Researcher: What is the target?

Modeller: It is a DinB-like domain-containing protein from Bacillaceae, and the sequence may cover just one domain. The binding site combines helices, loops and a little strand.

Researcher: We start from a 65-residue minibinder.

Target sequence: MGTLRQFNFSRSSTLRTLEKINENKWGQQPEGFSNTILWNAGHIFAVTEILLSKADSSYTIRQPEWTAFFAPGTSPTDWSVPPPSSKDILEALWDQKTRIREDFFGKTSQSAAESFSIGSHLMDTTSSLIQFATWHEGTHLGIIQALDKIIMIN

Starting binder: MKRATRRGARILLEQGLEMLDPDDPEFYEMARYMMYEIKQQFGGKVTMEEMEEEFEEVLAEYMAR

Modelled complex:
Amino acid sequence: MGTLRQFNFSRSSTLRTLEKINENKWGQQPEGFSNTILWNAGHIFAVTEILLSKADSSYTIRQPEWTAFFAPGTSPTDWSVPPPSSKDILEALWDQKTRIREDFFGKTSQSAAESFSIGSHLMDTTSSLIQFATWHEGTHLGIIQALDKIIMIN
Amino acid sequence: MKRATRRGARILLEQGLEMLDPDDPEFYEMARYMMYEIKQQFGGKVTMEEMEEEFEEVLAEYMAR
Repeated sequence: MGTLRQFNFSRSSTLRTLEKINENKWGQQPEGFSNTILWNAGHIFAVTEILLSKADSSYTIRQPEWTAFFAPGTSPTDWSVPPPSSKDILEALWDQKTRIREDFFGKTSQSAAESFSIGSHLMDTTSSLIQFATWHEGTHLGIIQALDKIIMIN
Repeated sequence: MKRATRRGARILLEQGLEMLDPDDPEFYEMARYMMYEIKQQFGGKVTMEEMEEEFEEVLAEYMAR
């Protein structure tokens, strides 16, 4: 229960921040950067979907075609077709918030279907994977906030 | 690495290290993971070798505080 409450808090903070950012800034690439606010927002969604599918083998990744835009290693410079819009990404982030609660309520202490490690840091439960998703989201929210300020300064 | 890219990288690295507890036994592993996530913001404008060098410099400054 605390795991889902903390995820919900983090996602609400992300959504509140993103909703305040002018739509025209989402696609802008600050001097010296290769990525954008739009990429970072989509990346939060896509990585969270991957982590949820590791937690529960019955979880079906939502918007699987979005991995071509937002998975680790992707970049706006490689996009051959238009990415999802800021509106589409906001809707997906809201839906993901609801679906995580629906799909994982009462189940967060279960063993992960597929574990995930960073060096010796092992994440082998649903709770640990969702908590990692929460931390990962916060890291990218910080990047989004920095990009928003940099774009305004330029 | 161009000046604007180095400046952007340092801003993000410094901000990211503020989120971590240096007394945590997993600190360095998580800091390196954060470096990798930040590197994605610059793509081919910085090599991994350049990012690692910048990371180690920023980390040394952070640990000296």

Modeller: Every structure and binding effect we discuss is computed, not measured. Each candidate is a binder mutation compared with the working design, the best one so far.

Researcher: Would F42L be predicted to lose grip on the target?

Modeller: Yes, its predicted grip loosens greatly. F42, in the binder's second helix, rests against target F33 and hydrogen-bonds to target S34 through its backbone. With leucine, the complex cannot be placed reliably. The aromatic ring may help seat the binder against this loop, so F42 stays.

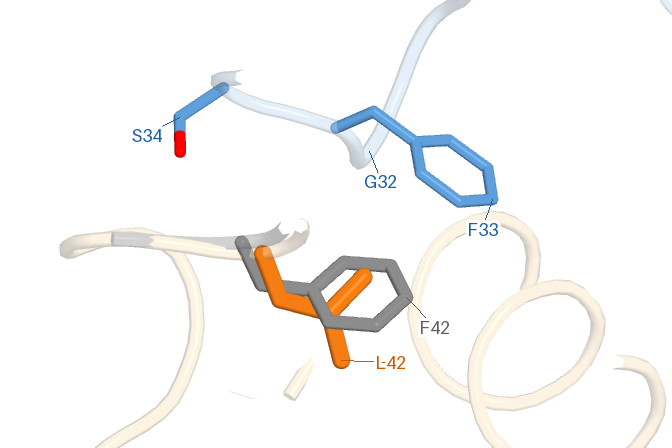
F42L beside target G32, F33 and S34, with the old side chain gray, the new one orange and target residues blue. In every panel, a dashed line is a polar contact in that particular model; only those that persist from model to model count as bonds in the text.

Researcher: Is E29D expected to enhance or reduce affinity?

Modeller: Neither is expected. In the second helix, the shorter acid keeps glutamate's hydrogen bonds to target S120 and its backbone. It adds contact with target G119, while binder M34 meets target W135, but these bring no clear benefit. The working design is unchanged.

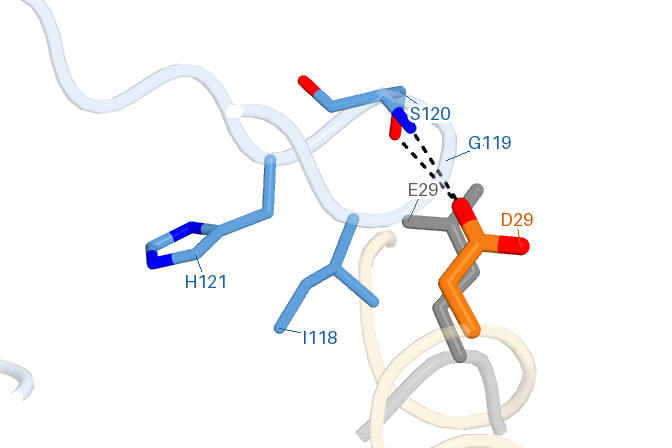
E29D with target I118, G119, S120 and H121.

Researcher: Describe the change in predicted affinity from Y28W.

Modeller: Predicted affinity rises. Neither ring makes lasting contact with the target from this second-helix position. Elsewhere, binder E37 gains a hydrogen bond to target H136, and binder L12 loses touch with target F33. The larger ring may adjust the binder's own packing, though the contacts don't establish that. Y28W enters the working design.

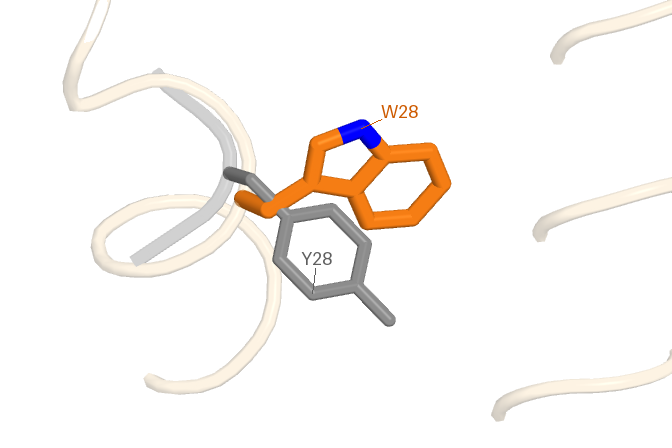
Y28W, with no target residue near enough to be drawn.

Researcher: How would you categorise Q15L?

Modeller: As affinity-reducing, in the prediction. From the first helix, Q15 lies against target G142 and hydrogen-bonds to its backbone. Leucine cannot make that side-chain bond and only grazes the glycine. Exposed backbone here seems to suit a polar partner, and Q15 is kept.

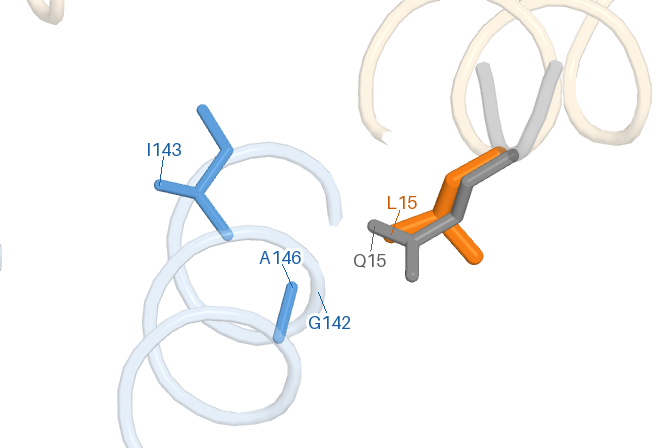
Q15L near target G142, I143 and A146.

Researcher: Would F42N be expected to bind less well than the working design?

Modeller: Yes, far less well, by prediction. F42 here contacts target G32 and F33 and bonds to S34 through its backbone, whereas asparagine leaves no dependable binding arrangement. Neither an aliphatic nor a small polar residue substitutes, which suggests the broad ring matters. F42 remains.

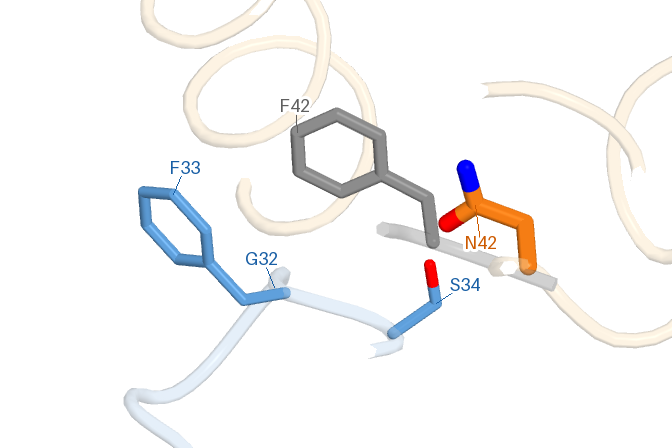
F42N alongside target G32, F33 and S34.

Researcher: What does K45S do to the modelled strength of the complex?

Modeller: It weakens the modelled complex. K45, in the loop after the second helix, leans on target F33 and hydrogen-bonds to its backbone. Serine loses both interactions and just brushes target S34, probably because it lacks the reach. Lysine stays.

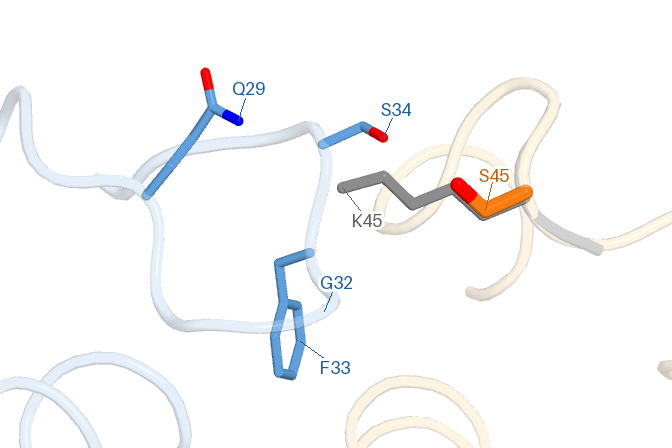
K45S with target Q29, G32, F33 and S34.

Researcher: If M19N were made, would it lose grip?

Modeller: No, its predicted grip stays about the same. M19, in the first helix, only skims target G138 and T139, and asparagine has no persistent contact. There is apparently little to lose in this design. The mutation is not carried forward.

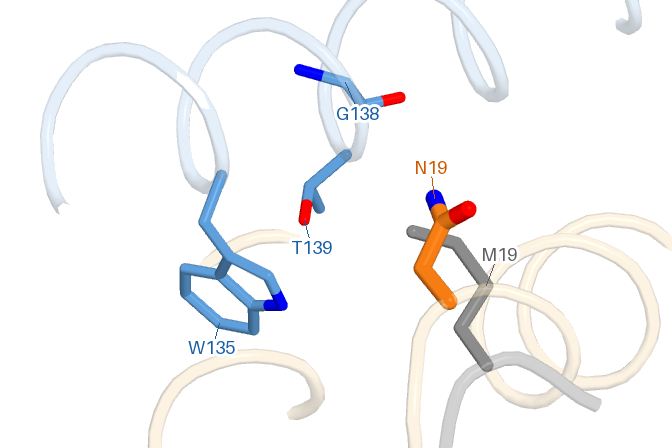
M19N near target W135, G138 and T139.

Researcher: Should we expect Q41A to enhance or reduce affinity?

Modeller: It is expected to reduce it sharply. Q41, in the second helix, nestles against target F33 and I143 and hydrogen-bonds to target N40. Alanine retains the F33 contact and the backbone-to-backbone bonds with target S34 and N35, but loses I143 and N40. Binder Q15 also stops resting on target G142. Backbone pairing alone seems insufficient, so Q41 stays.

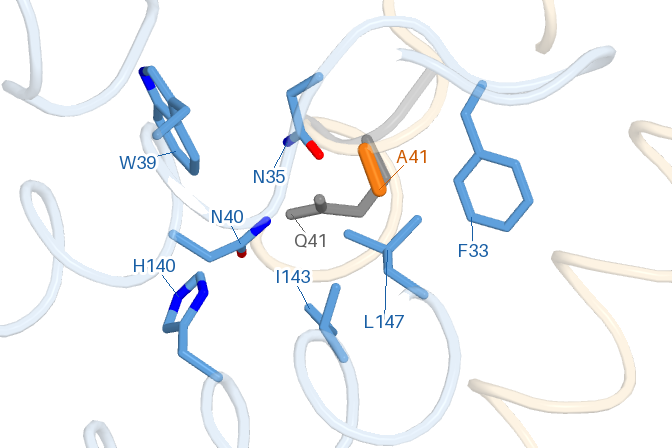
Q41A among target F33, N35, W39, N40, H140, I143 and L147.

Researcher: How does predicted affinity change with E29D, now that W28 is present?

Modeller: Predicted affinity rises. Both acids touch target G119 and hydrogen-bond to target S120 and its backbone, but aspartate also meets target I118, as does binder M30. The shorter side chain may let this stretch sit closer. Its earlier neutral result suggests the benefit depends on the neighbouring tryptophan. E29D joins the working design.

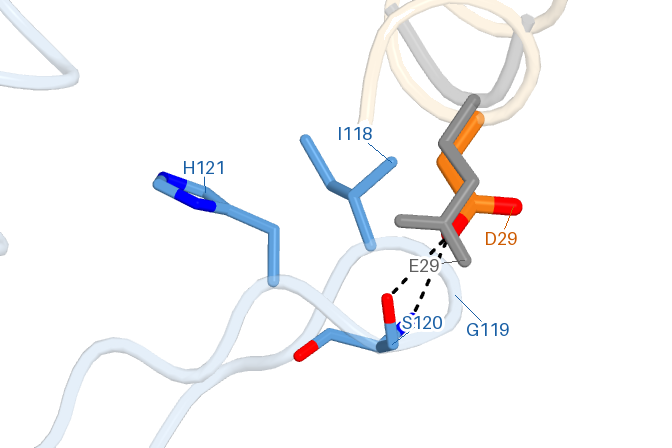
E29D beside target I118, G119, S120 and H121.

Researcher: Which category does Q41Y fall into?

Modeller: Strongly affinity-reducing, as modelled. Glutamine fits against target F33 and I143 while bonding to N40, but tyrosine yields no trustworthy placement of the binder. Its ring may be too bulky. Together with alanine, this points to a need for glutamine's particular size and hydrogen bonding. Q41 is retained.

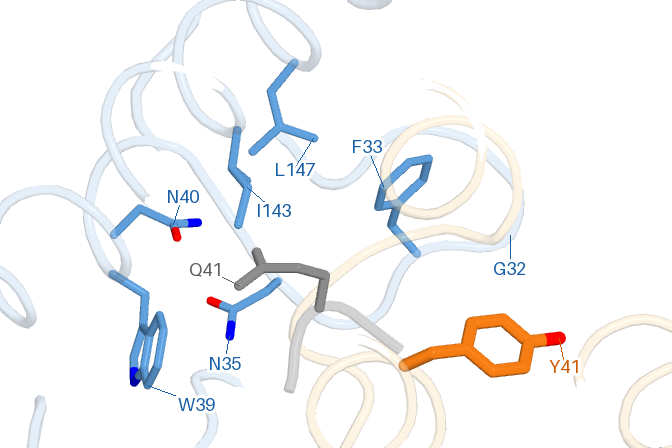
Q41Y laid onto the earlier design's pose, with target G32, F33, N35, W39, N40, I143 and L147.

Researcher: Would E37Q bind less well than the working design?

Modeller: Yes, it is predicted to bind less well. From the second helix, E37 hydrogen-bonds to target H43, H136 and H140. Glutamine keeps the H140 bond and adds one to target T139, but loses the other histidines. Binder M30 and Y36 also shed contacts, although binder F42 gains target G32. A carboxylate, with both oxygens able to accept hydrogen bonds, probably suits this histidine cluster better than an amide. E37 stays.

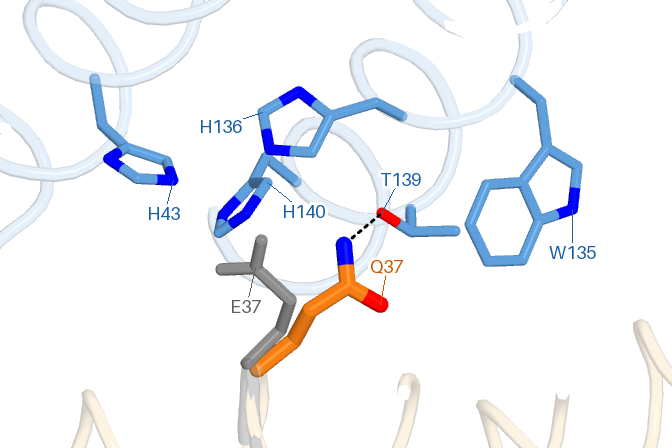
E37Q facing target H43, W135, H136, T139 and H140.

Researcher: What does E26S do to the strength of the complex?

Modeller: It is predicted to strengthen it. In the loop before the second helix, serine gives up glutamate's hydrogen bond to target H121 but still touches that residue. Binder M19 gains a backbone hydrogen bond to target W135, and binder M30 reaches target F132, while binder Y36 loses target P72. A smaller residue may let its neighbours settle against the aromatic surface. The working design takes E26S.

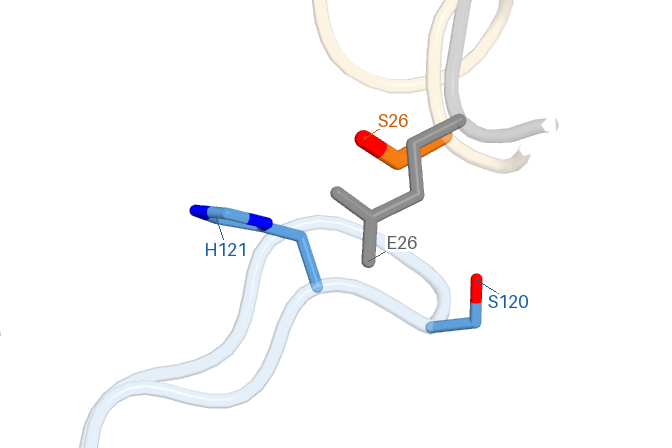
E26S next to target S120 and H121.

Researcher: Would M34E lose grip on the target?

Modeller: Yes, its grip is predicted to loosen. M34, in the second helix, has only glancing contact with target W135, and glutamate makes fuller contact. That doesn't explain the loss, though placing a charge against a largely nonpolar ring could be costly. Methionine remains.

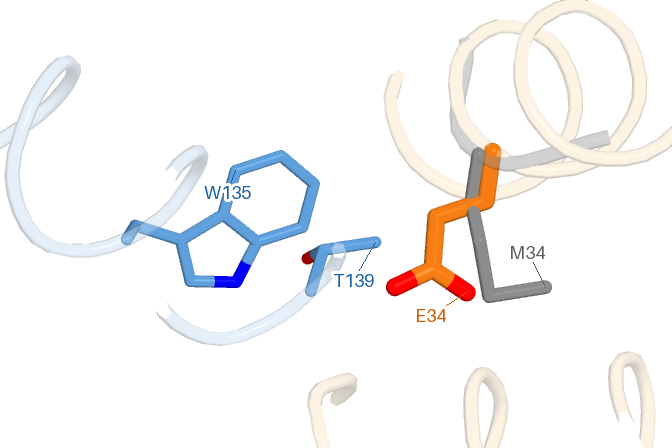
M34E near target W135 and T139.

Researcher: Is K2S expected to be affinity-enhancing or affinity-reducing?

Modeller: It is expected to be neither. In the binder's N-terminal loop, neither lysine nor serine holds on to the target. Binder M30 loses contact with target F132, without evident cost. The working design keeps K2.

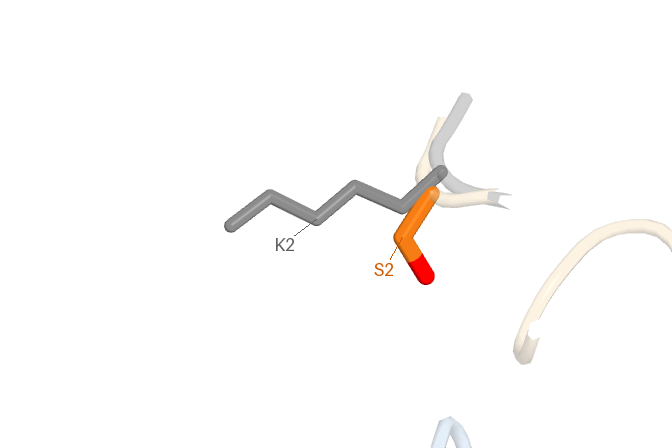
K2S, with no target residue close enough to appear.

Researcher: Describe what E37L does to predicted affinity.

Modeller: Predicted affinity falls. Leucine lies against target W135, H136 and T139 but forfeits all of glutamate's histidine hydrogen bonds. Binder M19 loses target W135 and binder M30 loses target F132, though binder F42 gains target G32. As with glutamine, removing the carboxylate appears to cost more than the new contacts repay. E37 is kept.

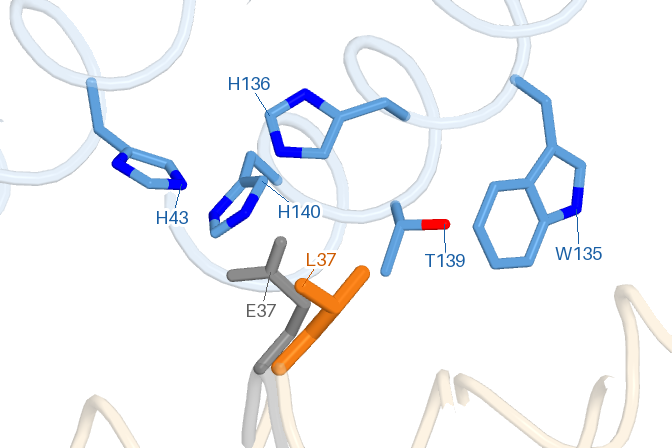
E37L with target H43, W135, H136, T139 and H140.

Researcher: How would you categorise L20K?

Modeller: Affinity-reducing, according to the prediction. L20, in the loop after the first helix, only brushes target W135. Lysine presses against it, and binder F42 gains target G32, but binder M19 loses its backbone bond to W135 and its contacts with W135 and G138. Lysine may displace its neighbour, so L20 stays.

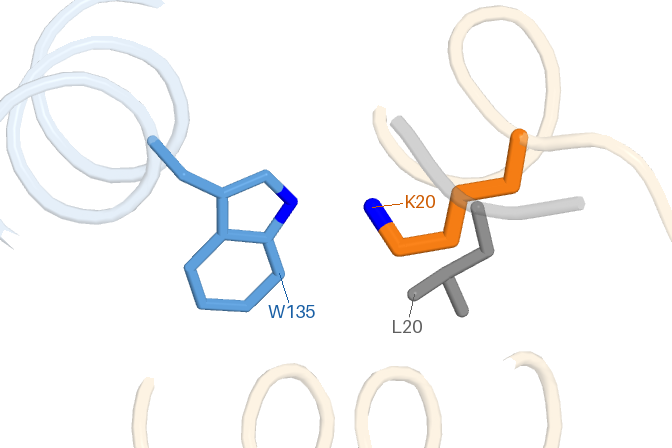
L20K beside target W135.

Researcher: Which design comes out best overall?

Modeller: The one carrying E26S/Y28W/E29D. It is predicted to bind far better than the starting binder, and its interface is modelled with confidence.

Final binder: MKRATRRGARILLEQGLEMLDPDDPSFWDMARYMMYEIKQQFGGKVTMEEMEEEFEEVLAEYMAR

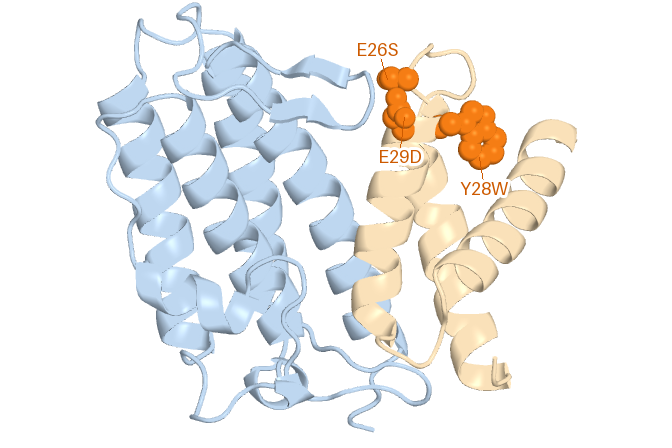
The whole final complex, with the target pale blue, the binder pale orange and side chains that differ from the start as orange spheres.

Researcher: What does this target want from a binder?

Modeller: The predictions depend most on binder Q41 and F42, beside the target loop around F33. They favor a glutamine that reaches target N40 and I143, followed by an aromatic ring. They also favor an acid at binder position 37 for the histidine cluster, a long hydrogen-bond donor at 45, and a polar side chain at 15 for the backbone of target G142.

Near target I118 to H121, the preferred combination is a small serine at binder position 26 and a short acid at 29, with tryptophan at 28 apparently helping indirectly. Binder M30 and Y33 cover target I118, F132 and W135, though no candidate tests their side chains.

The predictions argue against shrinking or enlarging binder Q41, removing the ring of F42, neutralising E37, or putting charges at binder positions 20 and 34, where uncharged, hydrophobic side chains fare better beside target W135.